# Substitutions in an antibody Fv designed against CynR

The target was the HTH-type transcriptional regulator CynR from Silicimonas sp.

Target sequence: MNPLTMKHLRYFEALARLGHFGRAAEDCAITQPALSMQIRELEEIVGAPLVERAARQIRLTALGEDFAARARDPARGRRAG

Starting Fv, with heavy chain (HC) and light chain (LC) each numbered sequentially: VH: EVQLLESGGGLVQPGGSLRLSCAASGFTFSDHLMSWVRQAPGKGLEWVSAISKDGGSTYYADSVKGRFTISRDNSKNTLYLQMNSLRAEDTAVYYCAKVQPLSDYWGQGTLVTVSS VL: DIQMTQSPSSLSASVGDRVTITCRASQSIDINLNWYQQKPGKAPKLLIYAAYILKSGVPSRFSGSGSGTDFTLTISSLQPEDFATYYCQQYYNNPKGTFGQGTKVEIK

The predicted pose of the binder on its target:
């Protein structure tokens, strides 16, 4: 299993903010298949679905919405108090 | 509701054997890597073993390697730990766990006591 | 193997105090660090993962910080229900998830 990376968090944040795999992939300068694979890997690492796959426009799961809000400023947790 | 229920603990003499079971319900057991984590009385948590979702890969702490065997039966939603050549330092509460950041589930544990 | 060292081993504090617990990894683990709370006779409960992300339902008085080798759990205003033992865990080399030795937080 791969470690969790800041890249996973940044890619998911872009997907949550932009609401569309294609636009999020463009924002991250990667292909849409690469973004989708990274999001699936993230879901396996954290042990729960974050994205509902059925719709063309993305819908986040309830956990996905909470995770996006909590992960949106990853540098915040690394700064001193 | 997710439930993990360990059983098979008890009192055993050094050099003996026990088999622990963990019955899982409330989630798709076969989709998840499962782990055993132990805690000696009054001590900290120690990771013991893990098994891949299909059972094809097994992992052990050095302290138990060669003595313990993890296995699973996905048709029965059950995780196992075969413990052989038990030592006093194996005395602990043994937890069955699905340990992942967003999907963290632990059983209540089963006590194994290894004593003369 | 990646060793996790917690500090302190125990501490005494009063309700309302700020409490800080540290964890050091023997090599860089990036953000792959969890914090758990355990009360006597109960299984551990995940509080924080990815070094800083609070699990849903965890009170905002808990916070995590750090990356690489040095990590901190902070409780900004200790409450009566926070008296427990706290563990860090690395998950960088999954599925080997090694734990720190624990920090017991006791009421003064």
């Amino acid at each position: 299993m791969n470690p969790l990376t800041m890249k996973h968090l940044r890619y998911f944040e872009a997907l949550a903010r932009l609401g569309h795999f294609g636009r999020a992939a463009e924002d991250c300068a990667i292909t849409q298949p690469a973004l989708s694979m990274q999001i699936r890997e993230l879901e396996e690492i954290v042990g729960a679905p974050l994205v509902e796959r059925a719709a063309r426009q993305i819908r986040l799961t309830a956990l996905g919405e909470d995770f996006a809000a909590r992960a949106r400023d990853p540098a915040r947790g690394r700064r001193a108090g | 509701e997710v439930q993990l229920l360990e059983s098979g603990g008890g009192l055993v003499q050094p050099g003996g054997s026990l088999r622990l079971s963990c019955a899982a319900s409330g989630f798709t057991f076969s989709d998840h890597l499962m782990s055993w984590v132990r805690q000696a009385p009054g001590k900290g948590l120690e990771w013991v073993s893990a098994i891949s979702k299909d059972g094809g890969s097994t992992y052990y702490a050095d302290s138990v390697k060669g003595r313990f065997t993890i296995s699973r039966d996905n048709s029965k939603n059950t995780l196992y730990l075969q413990m052989n050549s038990l030592r006093a330092e194996d005395t602990a509460v043994y937890y069955c766990a699905k340990v992942q950041p967003l999907s963290d589930y632990w059983g209540q544990g089963t006590l194994v006591t290894v004593s003369s | 193997d990646i060793q996790m060292t917690q500090s302190p081993s125990s501490l005494s504090a009063s309700v309302g105090d700020r409490v800080t617990i540290t964890c050091r990894a023997s090599q860089s683990i990036d953000i792959n660090l969890n914090w758990y709370q355990q009360k006597p006779g109960k299984a551990p409960k995940l509080l924080i993962y990815a070094a800083y992300i609070l699990k849903s339902g965890v009170p905002s008085r808990f916070s995590g910080s750090g990356s690489g080798t040095d990590f901190t759990l902070t409780i900004s205003s200790l409450q009566p229900e926070d008296f427990a033992t706290y563990y860090c865990q690395q998950y960088y080399n999954n599925p080997k998830g090694t734990f720190g030795q624990g920090t017991k937080v006791e009421i003064k």

None of these binders was made or assayed; all structures and binding effects are predictions.

## 1. HC Q100D

HC Q100, in CDR-H3, hydrogen-bonded to the backbone of target E44 and lay against G47. For the Q100D variant, predicted affinity declined. The aspartate touched target V46 instead. Shorter than glutamine and unable to donate a hydrogen bond, it probably could not engage the same backbone. The starting design remained the parent, meaning the best design so far.

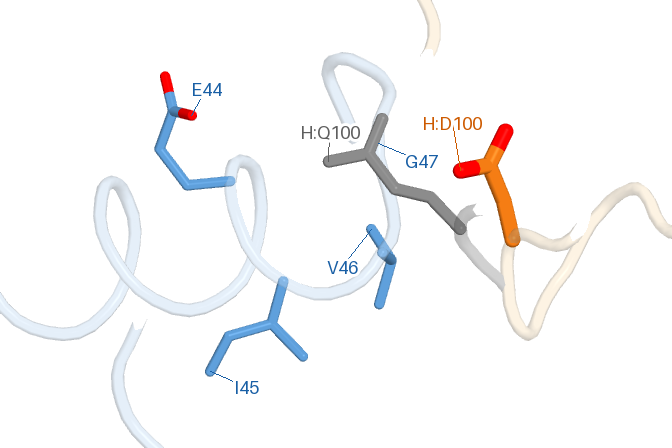
HC Q100D beside target E44 to G47, with the old side chain gray, the new one orange and target residues blue. The close-ups each come from a single predicted structure, whose polar contacts are dashed; the description keeps to bonds found in a majority of the models.

## 2. HC L102I and LC N94I

HC L102 shared a backbone hydrogen bond with target V46 and nestled against V46, A48 and F67; LC N94, in CDR-L3, touched target M1. The pair was flagged for a predicted loss of affinity and was dropped. HC I102 kept both V46 interactions but traded target A48 and F67 for L63, while LC I94 still met M1. Isoleucine's branching near the backbone may have fitted the CDR-H3 site less well, although neither substitution was tried alone.

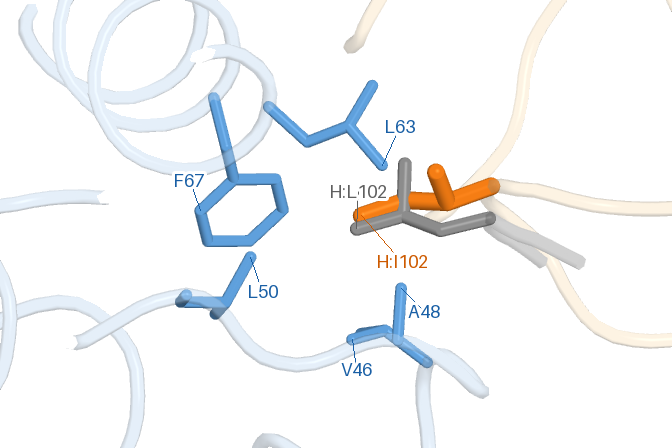
HC L102I among target V46, A48, L63 and F67.

## 3. LC I53M and Y91F

LC I53, in CDR-L2, lay against target L9, F67, R70 and A71; LC Y91, in CDR-L3, only grazed target L4 and I45. By the model's reckoning, the variant bound about as well as the parent, which was retained. Methionine reached the same four residues, and phenylalanine settled against L4. Both substitutions conserved side-chain character, which plausibly explained the tolerance.

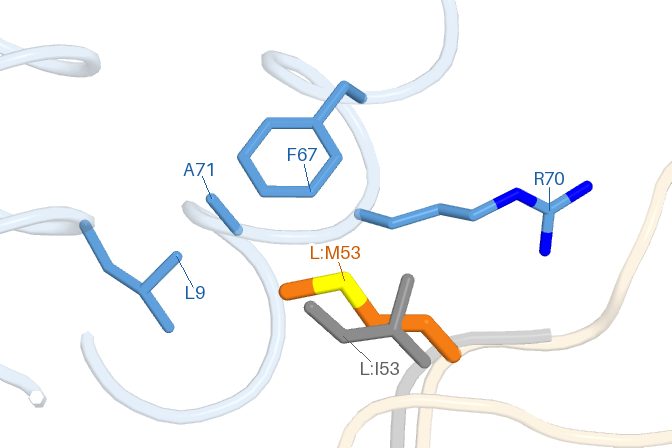
LC I53M with target L9, F67, R70 and A71.

## 4. LC N32V and Y49W

LC N32, in CDR-L1, contacted target P3 and L4 and hydrogen-bonded to the L4 backbone. Framework residue LC Y49 rested on target F67. Following these substitutions, the modelled complex was far less stable, and the parent stood. No reliable binding geometry emerged. Valine's side chain cannot form hydrogen bonds, and tryptophan may have crowded F67; either could have contributed.

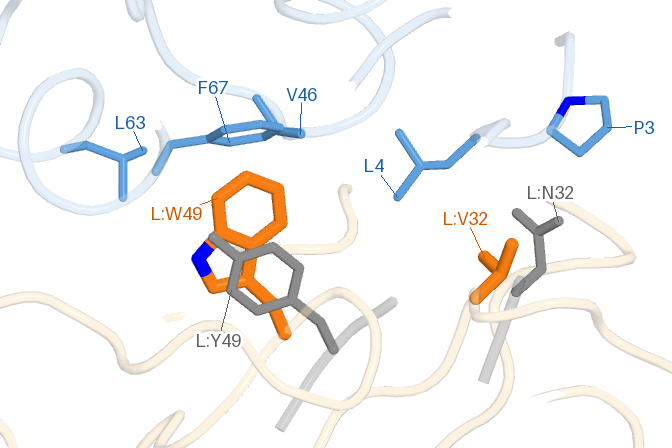
LC N32V and Y49W with target P3, L4, V46, L63 and F67.

## 5. LC N32I and L54T

LC N32 bonded to target L4 through its side chain, whereas LC L54, in CDR-L2, bonded to target R70 through its backbone. Engineered into the parent, N32I and L54T greatly loosened predicted binding and were discarded. The Fv could not be placed with confidence. Because threonine retains the same backbone groups, losing the asparagine amide seemed the likelier cause.

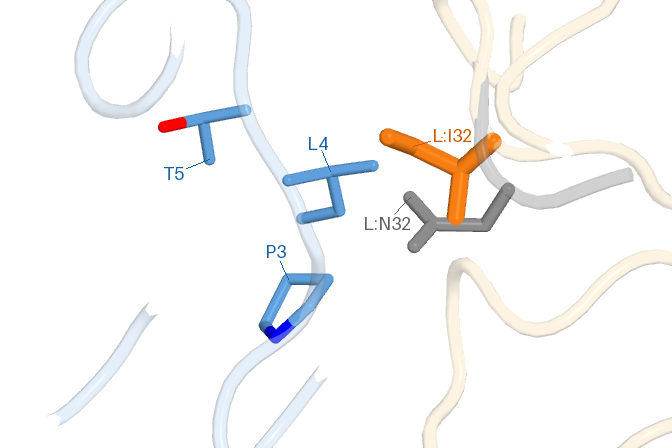
LC N32I beside target P3, L4 and T5.

## 6. HC P101Y

HC P101, in CDR-H3, sat against target V46. For the P101Y variant, computed affinity fell, so proline stayed. Tyrosine contacted target L4 and I45 instead, and the hydrogen bond from LC L54 to target R70 disappeared. Replacing a compact, rigid residue with a large ring may have shifted the Fv on the target.

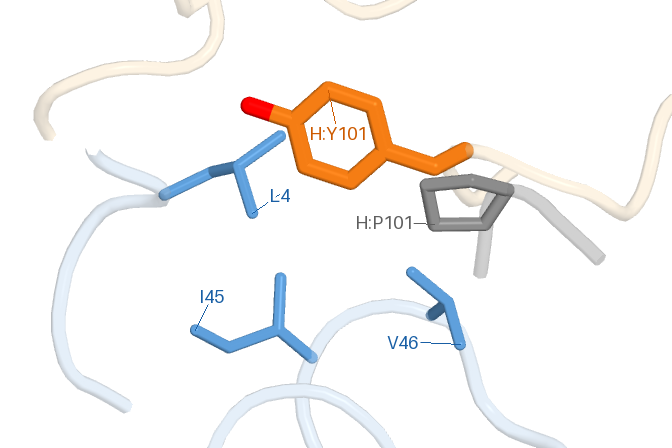
HC P101Y near target L4, I45 and V46.

## 7. LC N32H

LC N32, the partner of target P3 and L4, was next replaced alone. The prediction flagged a large loss of affinity, and the parent was kept. There was no dependable pose to inspect, but one substitution here was enough to disrupt the modelled complex. Although histidine can form hydrogen bonds, its ring probably could not reproduce the small amide's fit against the L4 backbone.

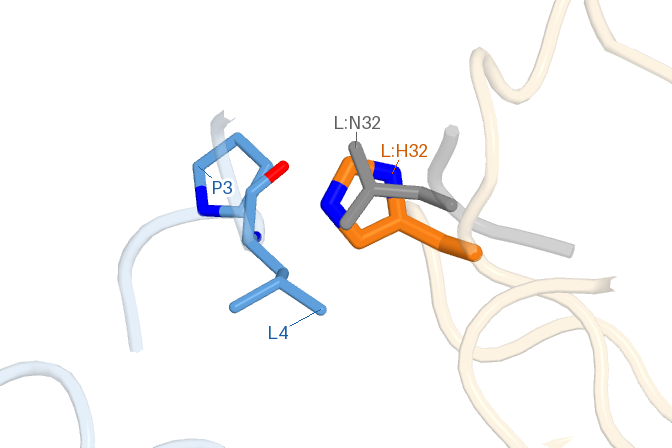
LC N32H beside target P3 and L4.

## 8. LC Y49R and I53G

LC Y49 and I53 both touched target F67, and I53 also met L9, R70 and A71. The model judged this variant a much weaker binder than the parent, and it was set aside. Its docking was uncertain. Glycine removed a hydrophobic side chain while arginine introduced a charge nearby, so together they probably left the F67 patch poorly covered.

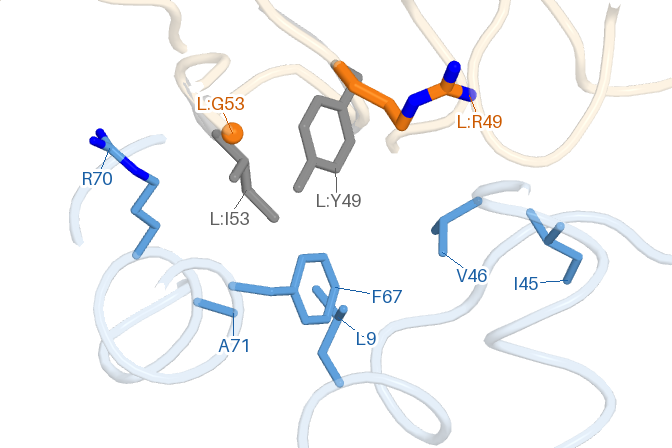
LC Y49R and I53G, laid onto the parent's pose, with target L9, F67, R70 and A71.

## 9. LC Y52P

LC Y52, in CDR-L2, leaned on target L9 and P74. Following Y52P, the predicted complex was less stable, and tyrosine was retained. Proline lost L9 and only brushed P74. It presumably lacked the reach of the aromatic ring and may also have strained the loop.

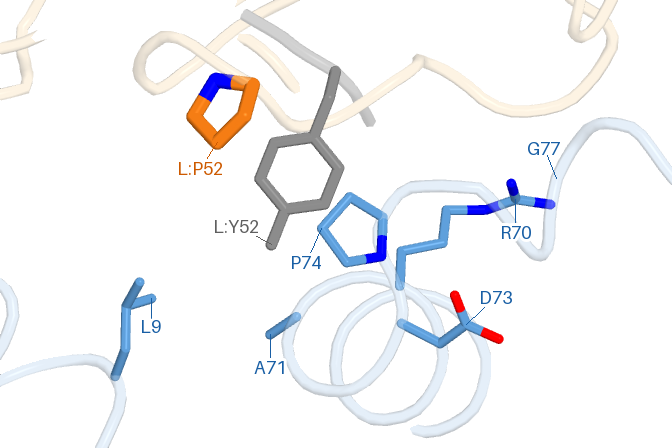
LC Y52P with target L9, A71, D73 and P74.

## 10. LC D30Y and Y52N

LC D30, in CDR-L1, skimmed target L4, T5 and M6, while LC Y52 covered L9 and P74. Introduced into the parent, the pair sharply weakened computed binding and was not kept. No trustworthy arrangement was found. Losing the ring at LC 52 was a plausible contributor, as in variant 9, but its effect was not isolated.

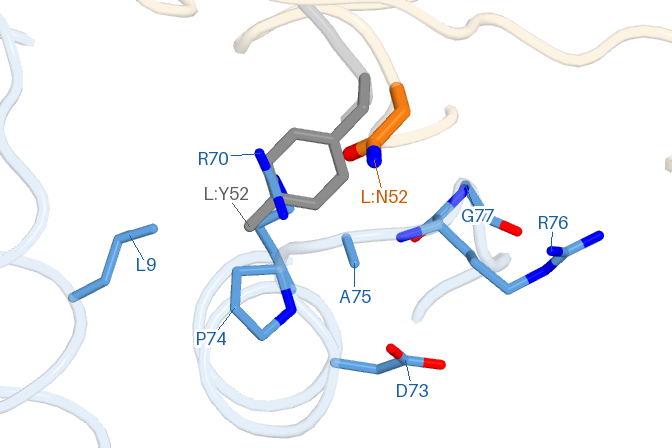
LC Y52N with target L9, R70 and D73 to G77.

## 11. LC L54F and Y92L

The backbone of LC L54 bonded to target R70, and LC Y92, in CDR-L3, lay on target P3. For this variant, predicted affinity dropped steeply, leaving the parent in place. The new contacts could not be assigned reliably. Aromatic rings pack well against proline, so Y92L may have cost a useful contact, though added bulk at LC 54 could also have mattered.

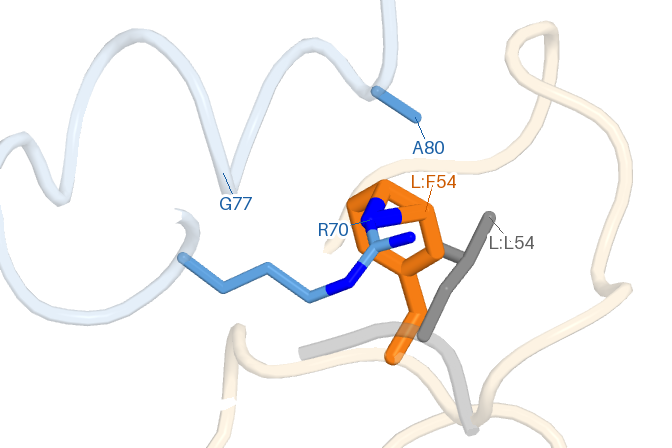
LC L54F near target R70, G77 and A80.

## 12. HC K53Y and LC D30Y

HC K53, in CDR-H2, had no persistent target contact, and LC D30 had only glancing ones with target L4, T5 and M6. The calculation flagged a loss of affinity, and neither substitution was adopted. LC Y30 now rested against T5 and M6, while HC Y53 found no steady partner. These contacts did not explain the decline.

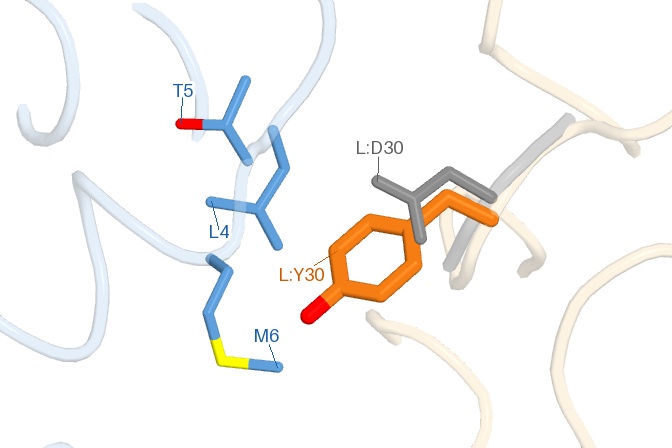
LC D30Y beside target L4, T5 and M6.

## 13. LC Y91V and N94P

In CDR-L3, LC Y91 grazed target L4 and I45, and LC N94 touched M1. By the model's reckoning, the variant was a stronger binder, and it became the parent. LC V91 made no lasting target contact, and LC P94 still met M1. With no added contact to explain the gain, a better loop shape was one possibility, attributable only to the pair.

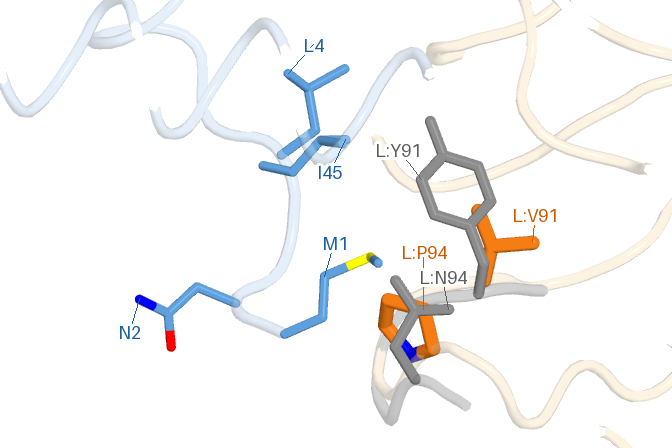
LC Y91V and N94P with target M1, N2, L4 and I45.

## 14. LC P94K

The newly installed LC P94 lay against target M1. Following P94K, the modelled complex was more stable, and this variant became the parent. Lysine also touched M1, so the contacts left the gain unexplained. Its long, flexible side chain may have suited the target's terminus better; proline's rigidity was evidently not required.

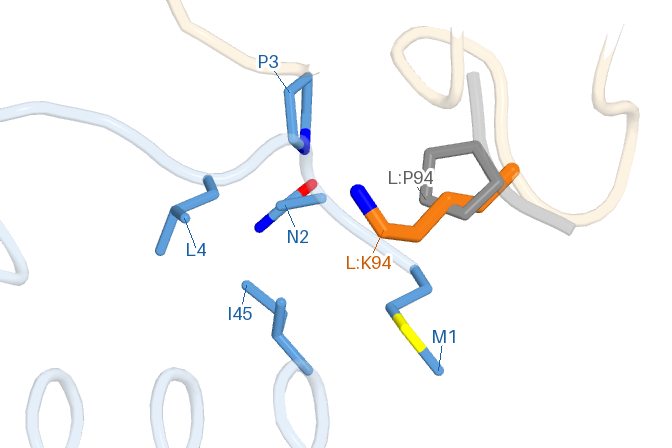
LC P94K with target M1 to L4 and I45.

## 15. HC V99L and S103A

In the parent's CDR-H3, HC V99 had no steady target contact, and HC S103 only brushed target V46 and G47. Engineered together, V99L and S103A tightened predicted binding and were carried forward. Contacts at both positions were unchanged, but LC K94 now also reached target I45. The pair may have acted indirectly, by adjusting how the loops sat together.

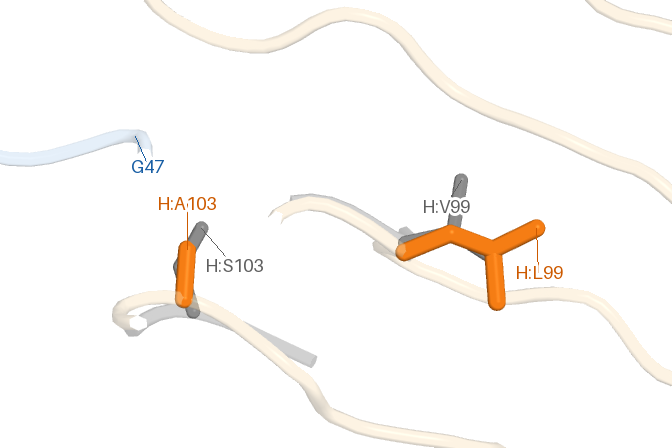
HC V99L and S103A with target G47.

## The final design and the target's preferences

Variant 15 was the best design, with far stronger predicted binding than the start and a confidently modelled interface. It carried HC V99L and S103A and LC Y91V and N94K.

Final sequence: VH: EVQLLESGGGLVQPGGSLRLSCAASGFTFSDHLMSWVRQAPGKGLEWVSAISKDGGSTYYADSVKGRFTISRDNSKNTLYLQMNSLRAEDTAVYYCAKLQPLADYWGQGTLVTVSS VL: DIQMTQSPSSLSASVGDRVTITCRASQSIDINLNWYQQKPGKAPKLLIYAAYILKSGVPSRFSGSGSGTDFTLTISSLQPEDFATYYCQQVYNKPKGTFGQGTKVEIK

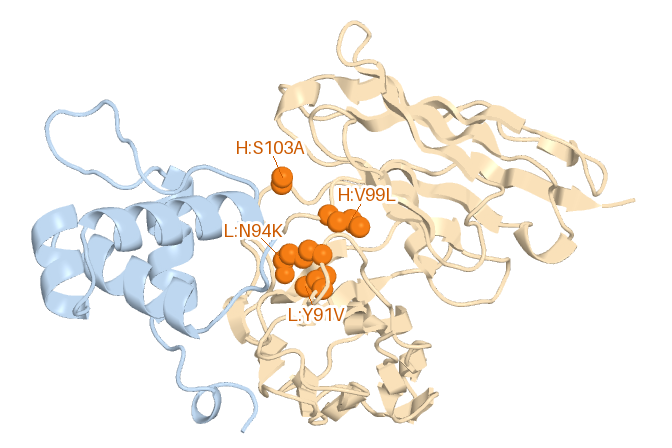
The final complex, with the target pale blue, the binder pale orange and side chains that differ from the start as orange spheres.

Along target E44 to A48, the predictions favored a long hydrogen-bond donor at HC Q100, compact HC P101, and leucine at HC 102, whose backbone paired with V46. Positively charged HC K53 formed a salt bridge with target E44 in the final model.

At the target's N-terminus, they favored the small amide of LC N32 against the L4 backbone, flanked by hydrophobic LC I31 on L4 and M6, aromatic LC Y92 on P3, and long LC K94 on M1 and I45. Around target L9, F67, R70 and A71, they favored aromatic LC Y49 and Y52, a sizeable hydrophobic residue at LC 53, and the backbone hydrogen bond of LC L54.

The predictions argued against replacing LC N32, stripping side-chain bulk from LC 52 or 53, and placing aspartate at HC 100 or a large ring at HC 101. Computed gains came from preserving those contacts while varying the lightly engaged positions of CDR-L3 and CDR-H3.